# Binder substitutions against an M48 family peptidase

The target is an M48 family peptidase from a Betaproteobacteria bacterium.

Target sequence: MADAGSRRATATTTPLRVGTQQQRLTLTHGRALDAIAALQHWLKAEGRRHLPDWLALVAADTGHRYTTVSVRLQRSRWGSCSSSGRISLNAKLLMLPPDAVRYVLVHELAHTVHMNHSRAFWSEVARHQPDWREQVRVVKARAPALPAWVHAHAKPPANLR

Starting binder: MIKIIRFNGLIIQVYSYYDEEDKKTKYVLRVSTENGVGKSFVEFVSDNEKDIEKLLKFIIRKR

Modelled complex:
């Protein structure tokens, strides 16, 4: 039996095994930009640690196949899928409720069989995520509410140096 | 004393402790995702409480 300081198996709606990544930074002489970089690095690392496995589990559940997955932290979309099945996921997905994350994953997986947002595409999404309309609403509500540091510049622009 | 703030899918914990080795009070701000509390986090530690207060205000700023 694992003790209270160690978690094994799924502890949430995400089907992740226990894995901890602890980072401690001493905030001395540092500026807010140093904290931004640390927070962004941590969020990106968390995304890379958990989102590919999460995608693989959802894909197994839905029966979709994809070629590669990458994780980035970007101002733009929550995810994308190329015509060749290359899926890109945004680490900020971790700031959504789990059902909303699942919806985004299903959305990108549906692109492996329907590249356009046609009626067939939405039928595919609905087959695997029946409440997708609610999850679209959740994602839209959360996007403008993200904290400023998620997309802040970690370094000054070069022309200001 | 532990202060817990829930903000946009994050759990932010603010607390202090006495560091026996440094013989100083340390002020801590810990950030986790809601699903990662107790498992994965980033912490910021300072000897100065004001550093942690400023960081908290910065982290929760939406603009």
């Amino acid at each position: 039996m694992a003790d209270a300081g160690s978690r094994r198996a799924t502890a949430t709606t995400t089907p992740l095994r226990v894995g901890t990544q602890q980072q401690r930074l001493t905030l001395t002489h540092g500026r807010a930009l140093d904290a931004i970089a640390a927070l962004q690095h941590w969020l990106k690392a968390e995304g890379r640690r958990h989102l590919p496995d999460w995608l693989a589990l959802v894909a197994a559940d839905t029966g979709h196949r994809y070629t590669t997955v990458s994780v980035r932290l970007q101002r733009s979309r929550w995810g994308s899928c190329s015509s060749s099945g290359r899926i890109s996921l945004n680490a900020k997905l971790l700031m959504l409720p789990p059902d909303a994350v699942r919806y985004v994953l299903v959305h990108e997986l549906a692109h492996t069989v329907h590249m356009n947002h046609s009626r067939a595409f939405w039928s595919e999404v609905a087959r695997h995520q029946p409440d997708w309309r609610e999850q679209v609403r959740v994602v839209k509500a959360r996007a403008p509410a993200l904290p400023a540091w998620v997309h802040a510049h970690a370094k000054p622009p070069a022309n200001l140096r | 004393m532990i202060k817990i703030i829930r903000f946009n899918g994050l759990i932010i914990q603010v607390y202090s402790y006495y560091d026996e080795e440094d013989k100083k009070t340390k002020y801590v701000l810990r950030v986790s995702t809601e699903n990662g509390v107790g498992k994965s986090f980033v912490e910021f530690v300072s000897d100065n409480e004001k550093d942690i207060e400023k960081l908290l205000k910065f982290i929760i700023r939406k603009r």

All structures and outcomes are computed rather than measured, with each effect judged by comparing predicted interfaces.

## 1. Positions 55 and 58

With histidine in place of both Leu55 and Phe58, the binder is predicted to engage the target far less strongly than the starting template. In the binder's helix, Phe58 lies against target Ala32, Ile36 and Trp149, while Leu55 grazes target Leu27 and Ala35. The variant cannot be placed reliably, perhaps because polar rings suit this hydrophobic surface poorly.

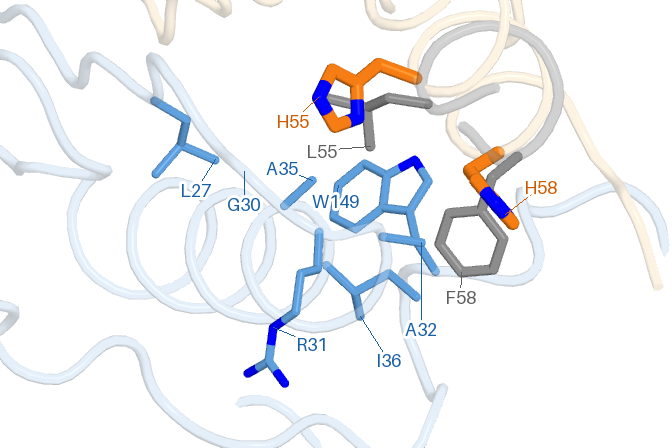
Histidines (orange) replace binder Leu55 and Phe58 (gray) near target Leu27, Ile36 and Trp149 (blue). Each close-up shows one of several predicted models, with close polar atoms joined by dashes; only those that persist from model to model count as bonds in the text.

## 2. Position 43

Serine in place of Glu43, in the binder's fourth strand, disfavors predicted binding. Glutamate forms a salt bridge with target Arg24 and backbone hydrogen bonds with target Gln23 and Leu25. Serine holds no lasting contact and the binder shifts, suggesting that the charge pair helps align the strands.

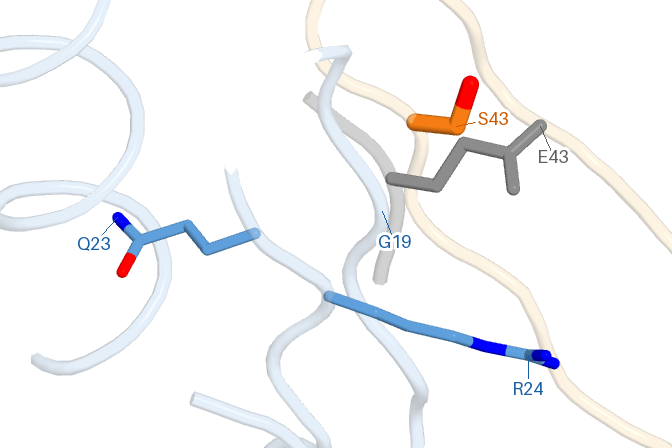
Serine replaces binder Glu43 near target Gln23 and Arg24.

## 3. Positions 10 and 51

Lysine in place of binder Leu10, with glutamate in place of Asp51, greatly reduces predicted affinity. Leu10, on the second strand, rests against target Trp42 and Met95; helical Asp51 only brushes target Leu27. No dependable binding arrangement emerges. Charge in a hydrophobic patch is a plausible cause, though neither substitution is isolated.

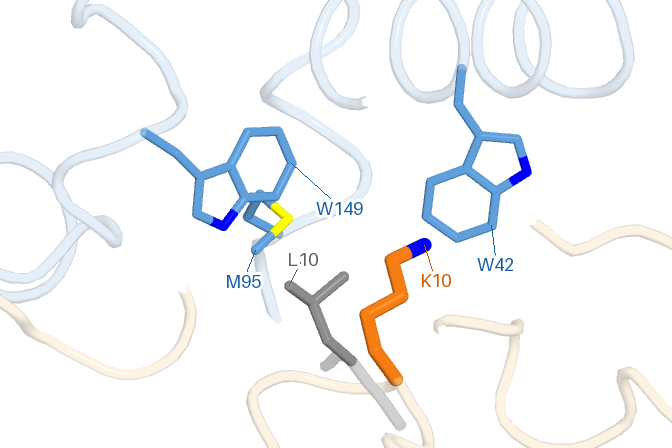
Lysine replaces binder Leu10 near target Trp42, Met95 and Trp149.

## 4. Positions 39, 43 and 51

With serine in place of Lys39, leucine in place of Glu43 and glycine in place of Asp51, the modelled binder engages far less strongly than the template. Positions 39 and 51 have little contact before or after. The binder shifts, and Leu43 meets target Leu39, giving up glutamate's salt bridge and strand pairing, which may account for the loss.

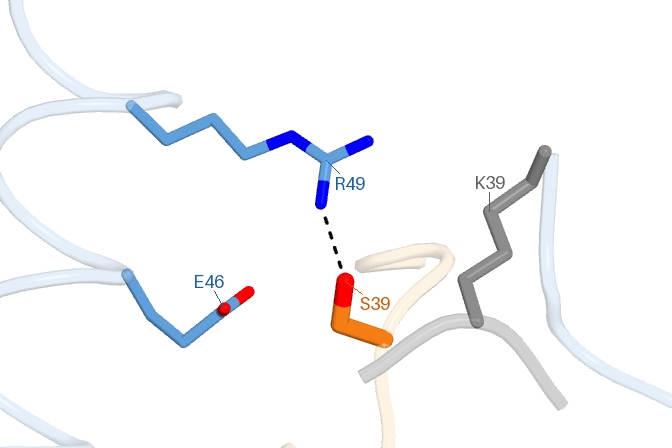
Serine replaces binder Lys39 near target Glu46 and Arg49, with the old binder overlaid on the new pose.

## 5. Position 39

Phenylalanine in place of binder Lys39 has a neutral influence on predicted binding. This loop position goes from skimming target Gln21 and Gln22 to hydrogen bonding with the latter through its backbone, apparently to little benefit.

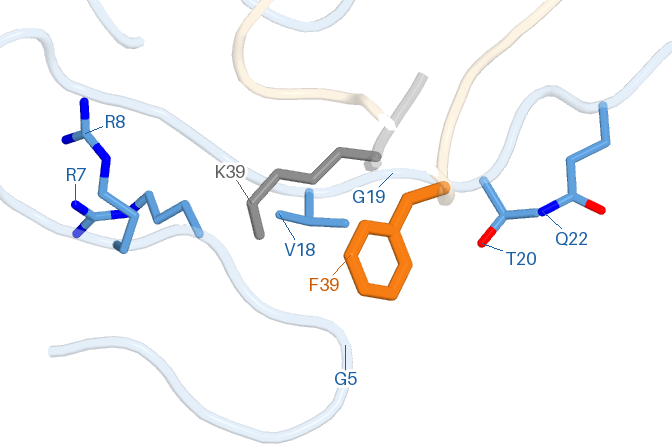
Phenylalanine replaces binder Lys39 near target Thr20 and Gln22.

## 6. Position 44

Histidine in place of binder Phe44 is predicted to reduce affinity. From the fourth strand, phenylalanine nestles among target Leu25, Ala35, Ala38 and Leu39. Histidine meets target Leu27 instead as the binder shifts, so this pocket probably prefers a nonpolar ring.

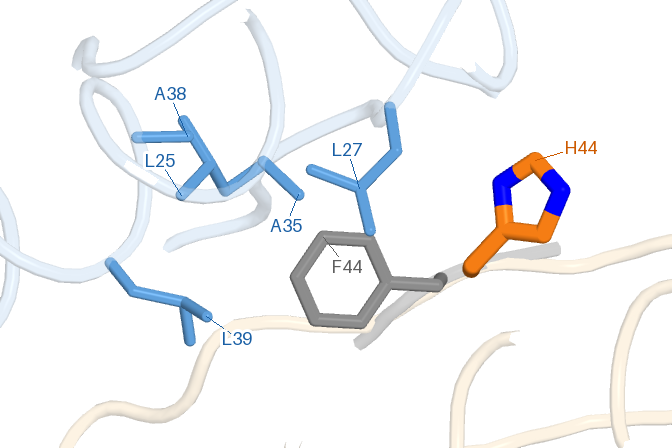
Histidine replaces binder Phe44 near target Leu25, Leu27 and Leu39.

## 7. Positions 40, 42 and 63

With asparagine in place of Ser40, isoleucine in place of Val42 and glutamine in place of Arg63, the binder is expected to engage more strongly, and becomes the template. In a shifted pose, loop residue Asn40 adds hydrogen bonds to target His50 and the target's Gly19 backbone. The larger Ile42 keeps target Gln23 and Trp42 while reaching Leu25 and Ala38. Terminal Gln63 pairs backbones with target Leu146. Any of the three could contribute.

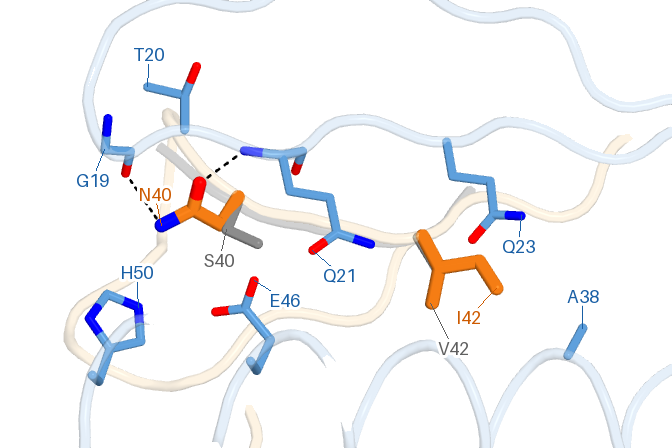
Asparagine and isoleucine replace binder Ser40 and Val42 near target Gln21, Ala38 and His50.

## 8. Position 8

Glycine in place of binder Asn8 favors predicted binding and is carried forward. The loop loses its hydrogen bond to the target's Ala145 backbone, but binder Leu10, Asn35 and Leu55 gain contact with target Trp149, Pro98 and Leu27, respectively. Glycine's flexibility may let the binder settle better, despite some lost contacts at binder positions 39 to 41.

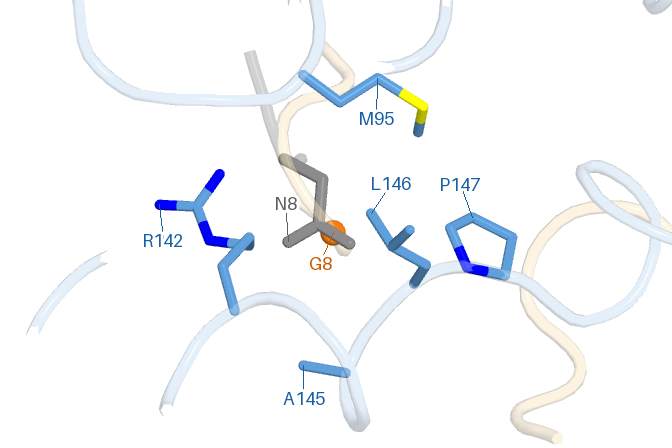
Glycine replaces binder Asn8 near target Met95, Ala145 and Pro147.

## 9. Positions 33 and 58

Serine in place of binder Thr33, with valine in place of Phe58, lowers predicted affinity. Threonine, on the third strand, presses against target Trp42 and Leu94, which serine hardly reaches. Valine keeps target Ile36 but loses Ala32. Either loss of nonpolar contact could matter.

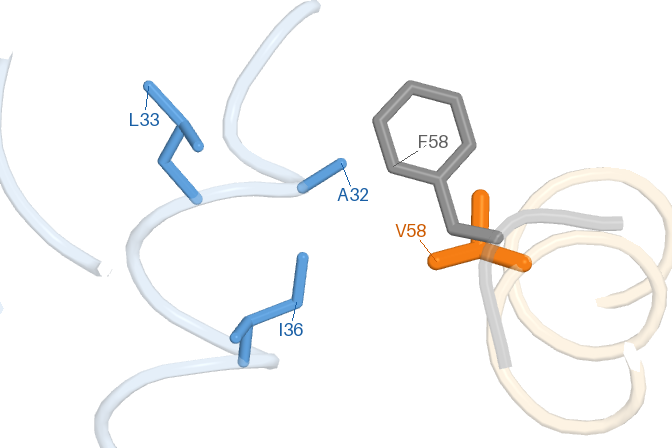
Valine replaces binder Phe58 near target Ala32 and Ile36.

## 10. Position 62

With proline in place of Lys62, the modelled binder engages about as strongly as the template. Both residues merely brush target Leu146 and Ala148, so this tail side chain seems to contribute little.

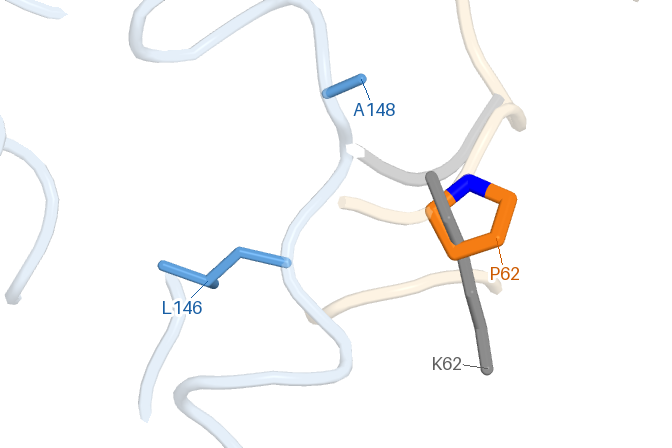
Proline replaces binder Lys62 near target Leu146 and Ala148.

## 11. Positions 40, 41 and 62

Serine in place of binder Asn40, tryptophan in place of Phe41 and valine in place of Lys62 together leave predicted binding about level. Ser40 trades packing against target Thr20 and Glu46 for a hydrogen bond to the target's Gln21 backbone. Trp41 keeps phenylalanine's contacts and also pairs with that backbone, while Val62 stays peripheral. Gains and losses may cancel.

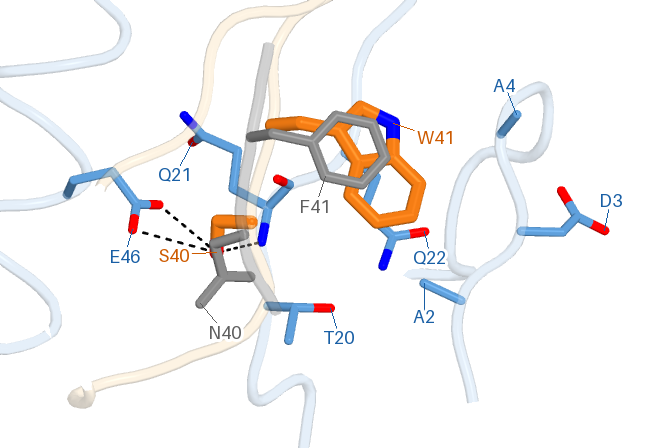
Serine and tryptophan replace binder Asn40 and Phe41 near target Gln21, Gln22 and Glu46.

## 12. Positions 58 and 59

Valine in place of both Phe58 and Ile59, in the binder's helix, enhances predicted affinity and gives the new template. Val58 keeps only target Ile36. Val59 loses packing against target Leu39 and Trp149 but retains its backbone hydrogen bond to the latter, and binder Arg61 settles against target Ala148. These contacts do not readily explain the gain. Variant 9 also carries Val58, so the accompanying substitution appears to matter.

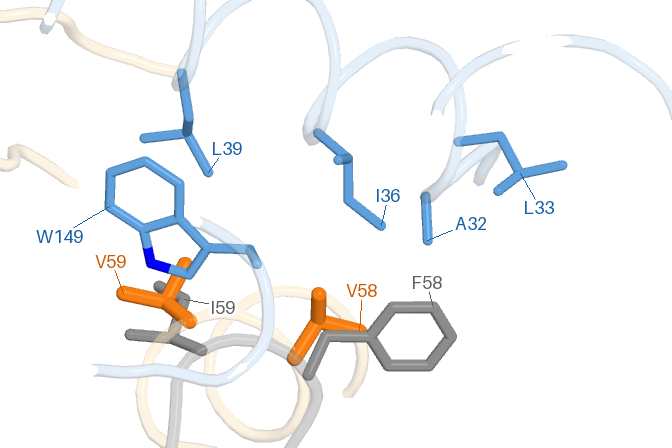
Valines replace binder Phe58 and Ile59 near target Ile36, Leu39 and Trp149.

## 13. Position 36

With serine in place of Gly36, the binder is predicted to engage about as strongly as the template. Neither loop residue holds a target contact. Changes elsewhere may offset each other: binder Glu34 gains a salt bridge with target Arg142, while binder Asn40 loses its hydrogen bond to target Glu46.

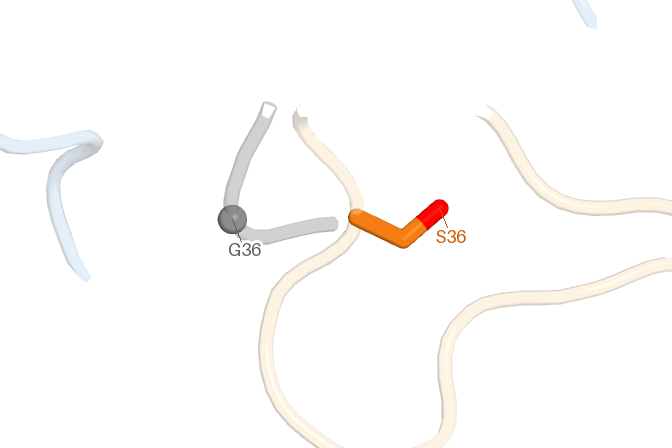
Serine replaces binder Gly36, with no target residue close enough to draw.

## 14. Positions 10, 18 and 35

Glutamate in place of binder Leu10, with aspartate in place of both Tyr18 and Asn35, disfavors predicted binding. Glu10 hydrogen bonds to target Trp149 and meets Pro147, but loses leucine's packing against target Met95 and Trp149. In the loop, Asp35 forfeits asparagine's hydrogen bonds to the target backbone at Leu94 and Leu96, possibly because its side chain cannot donate them. Position 18 stays off the interface, making the other two likelier causes.

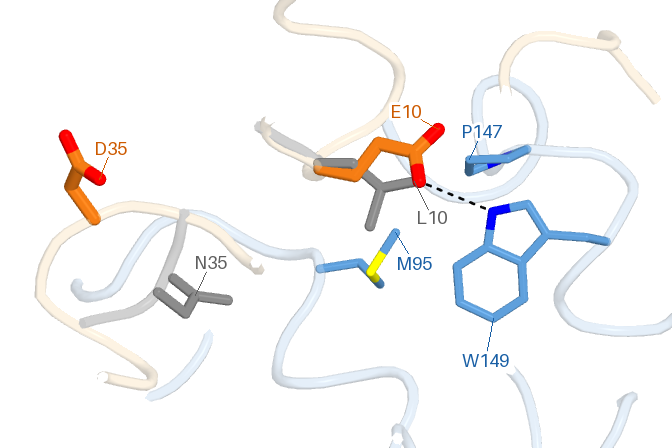
Glutamate and aspartate replace binder Leu10 and Asn35, shown with target Met95, Pro147 and Trp149 and the old binder overlaid on the new pose.

## 15. Position 41

Tyrosine in place of binder Phe41 is predicted to be affinity-neutral. Phenylalanine lies against target Gln22 and pairs backbones with Gln23, whereas tyrosine only grazes target Thr20, Gln21 and Trp42. The contacts leave unexplained why this costs so little.

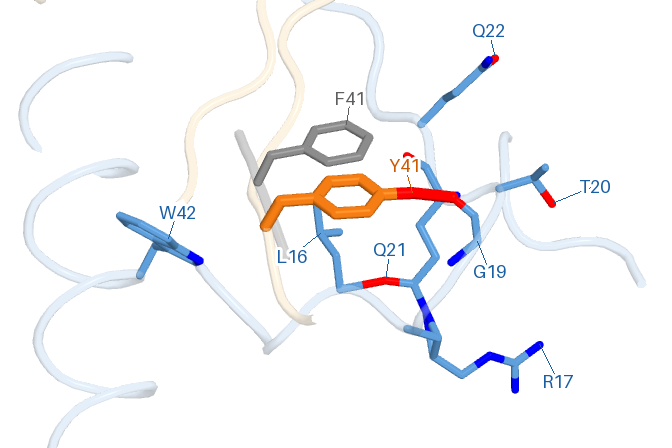
Tyrosine replaces binder Phe41 near target Thr20, Gln22 and Trp42.

## 16. Positions 16, 17 and 62

With proline in place of Ser16, phenylalanine in place of Tyr17 and proline in place of Lys62, the modelled binder engages about as strongly as the template. On the second strand, Phe17 lacks tyrosine's hydroxyl and loses the hydrogen bond to target Arg24, which therefore seems dispensable. Positions 16 and 62 have little or no target contact either way.

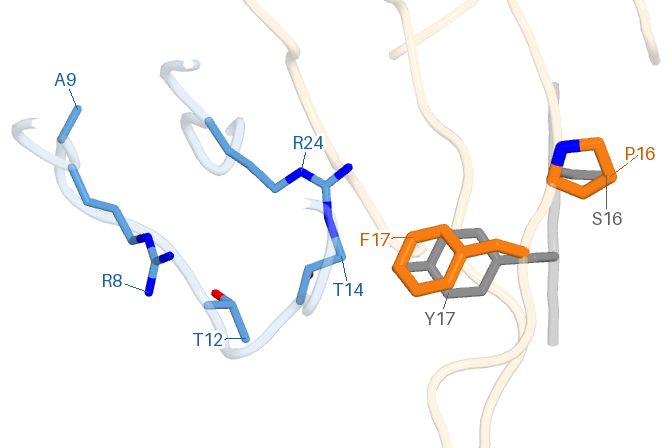
Proline and phenylalanine replace binder Ser16 and Tyr17 near target Thr14 and Arg24.

## What the target wants from a binder

Variant 12 is the best design, predicted to bind far better than the start. It carries Gly8, Asn40, Ile42, Val58, Val59 and Gln63.

Final binder: MIKIIRFGGLIIQVYSYYDEEDKKTKYVLRVSTENGVGKNFIEFVSDNEKDIEKLLKVVIRKQ

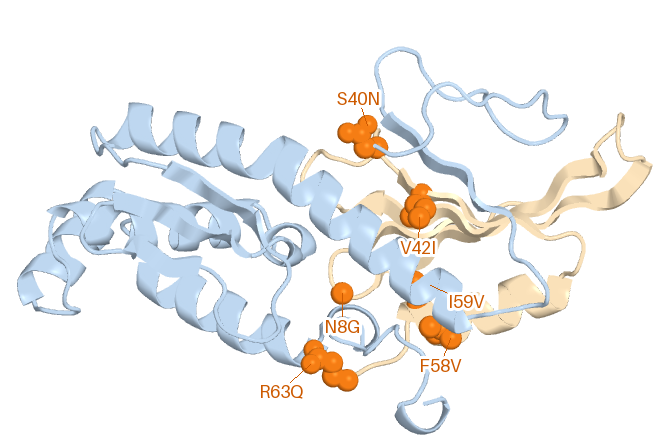
The final complex shows the target in pale blue, the binder in pale orange and the substituted side chains as orange spheres.

The predictions favor a binder strand paired with the target backbone from Gln23 to Leu27. That strand does best with glutamate at 43 facing target Arg24 and phenylalanine at 44 in the hydrophobic pocket. Jointly tested substitutions also point to nonpolar side chains at binder positions 10 and 42, threonine at 33 and a neutral amide at 35. Glycine is favored at 8, as are paired valines at 58 and 59, while positions 36, 39 and 62 tolerate some change and 41 accepts other aromatics.

The predictions argue against removing binder Glu43 or putting a polar ring at 44. Less certainly, they discourage charge at 10 or 35 and polar residues on the helix face formed by 55 and 58.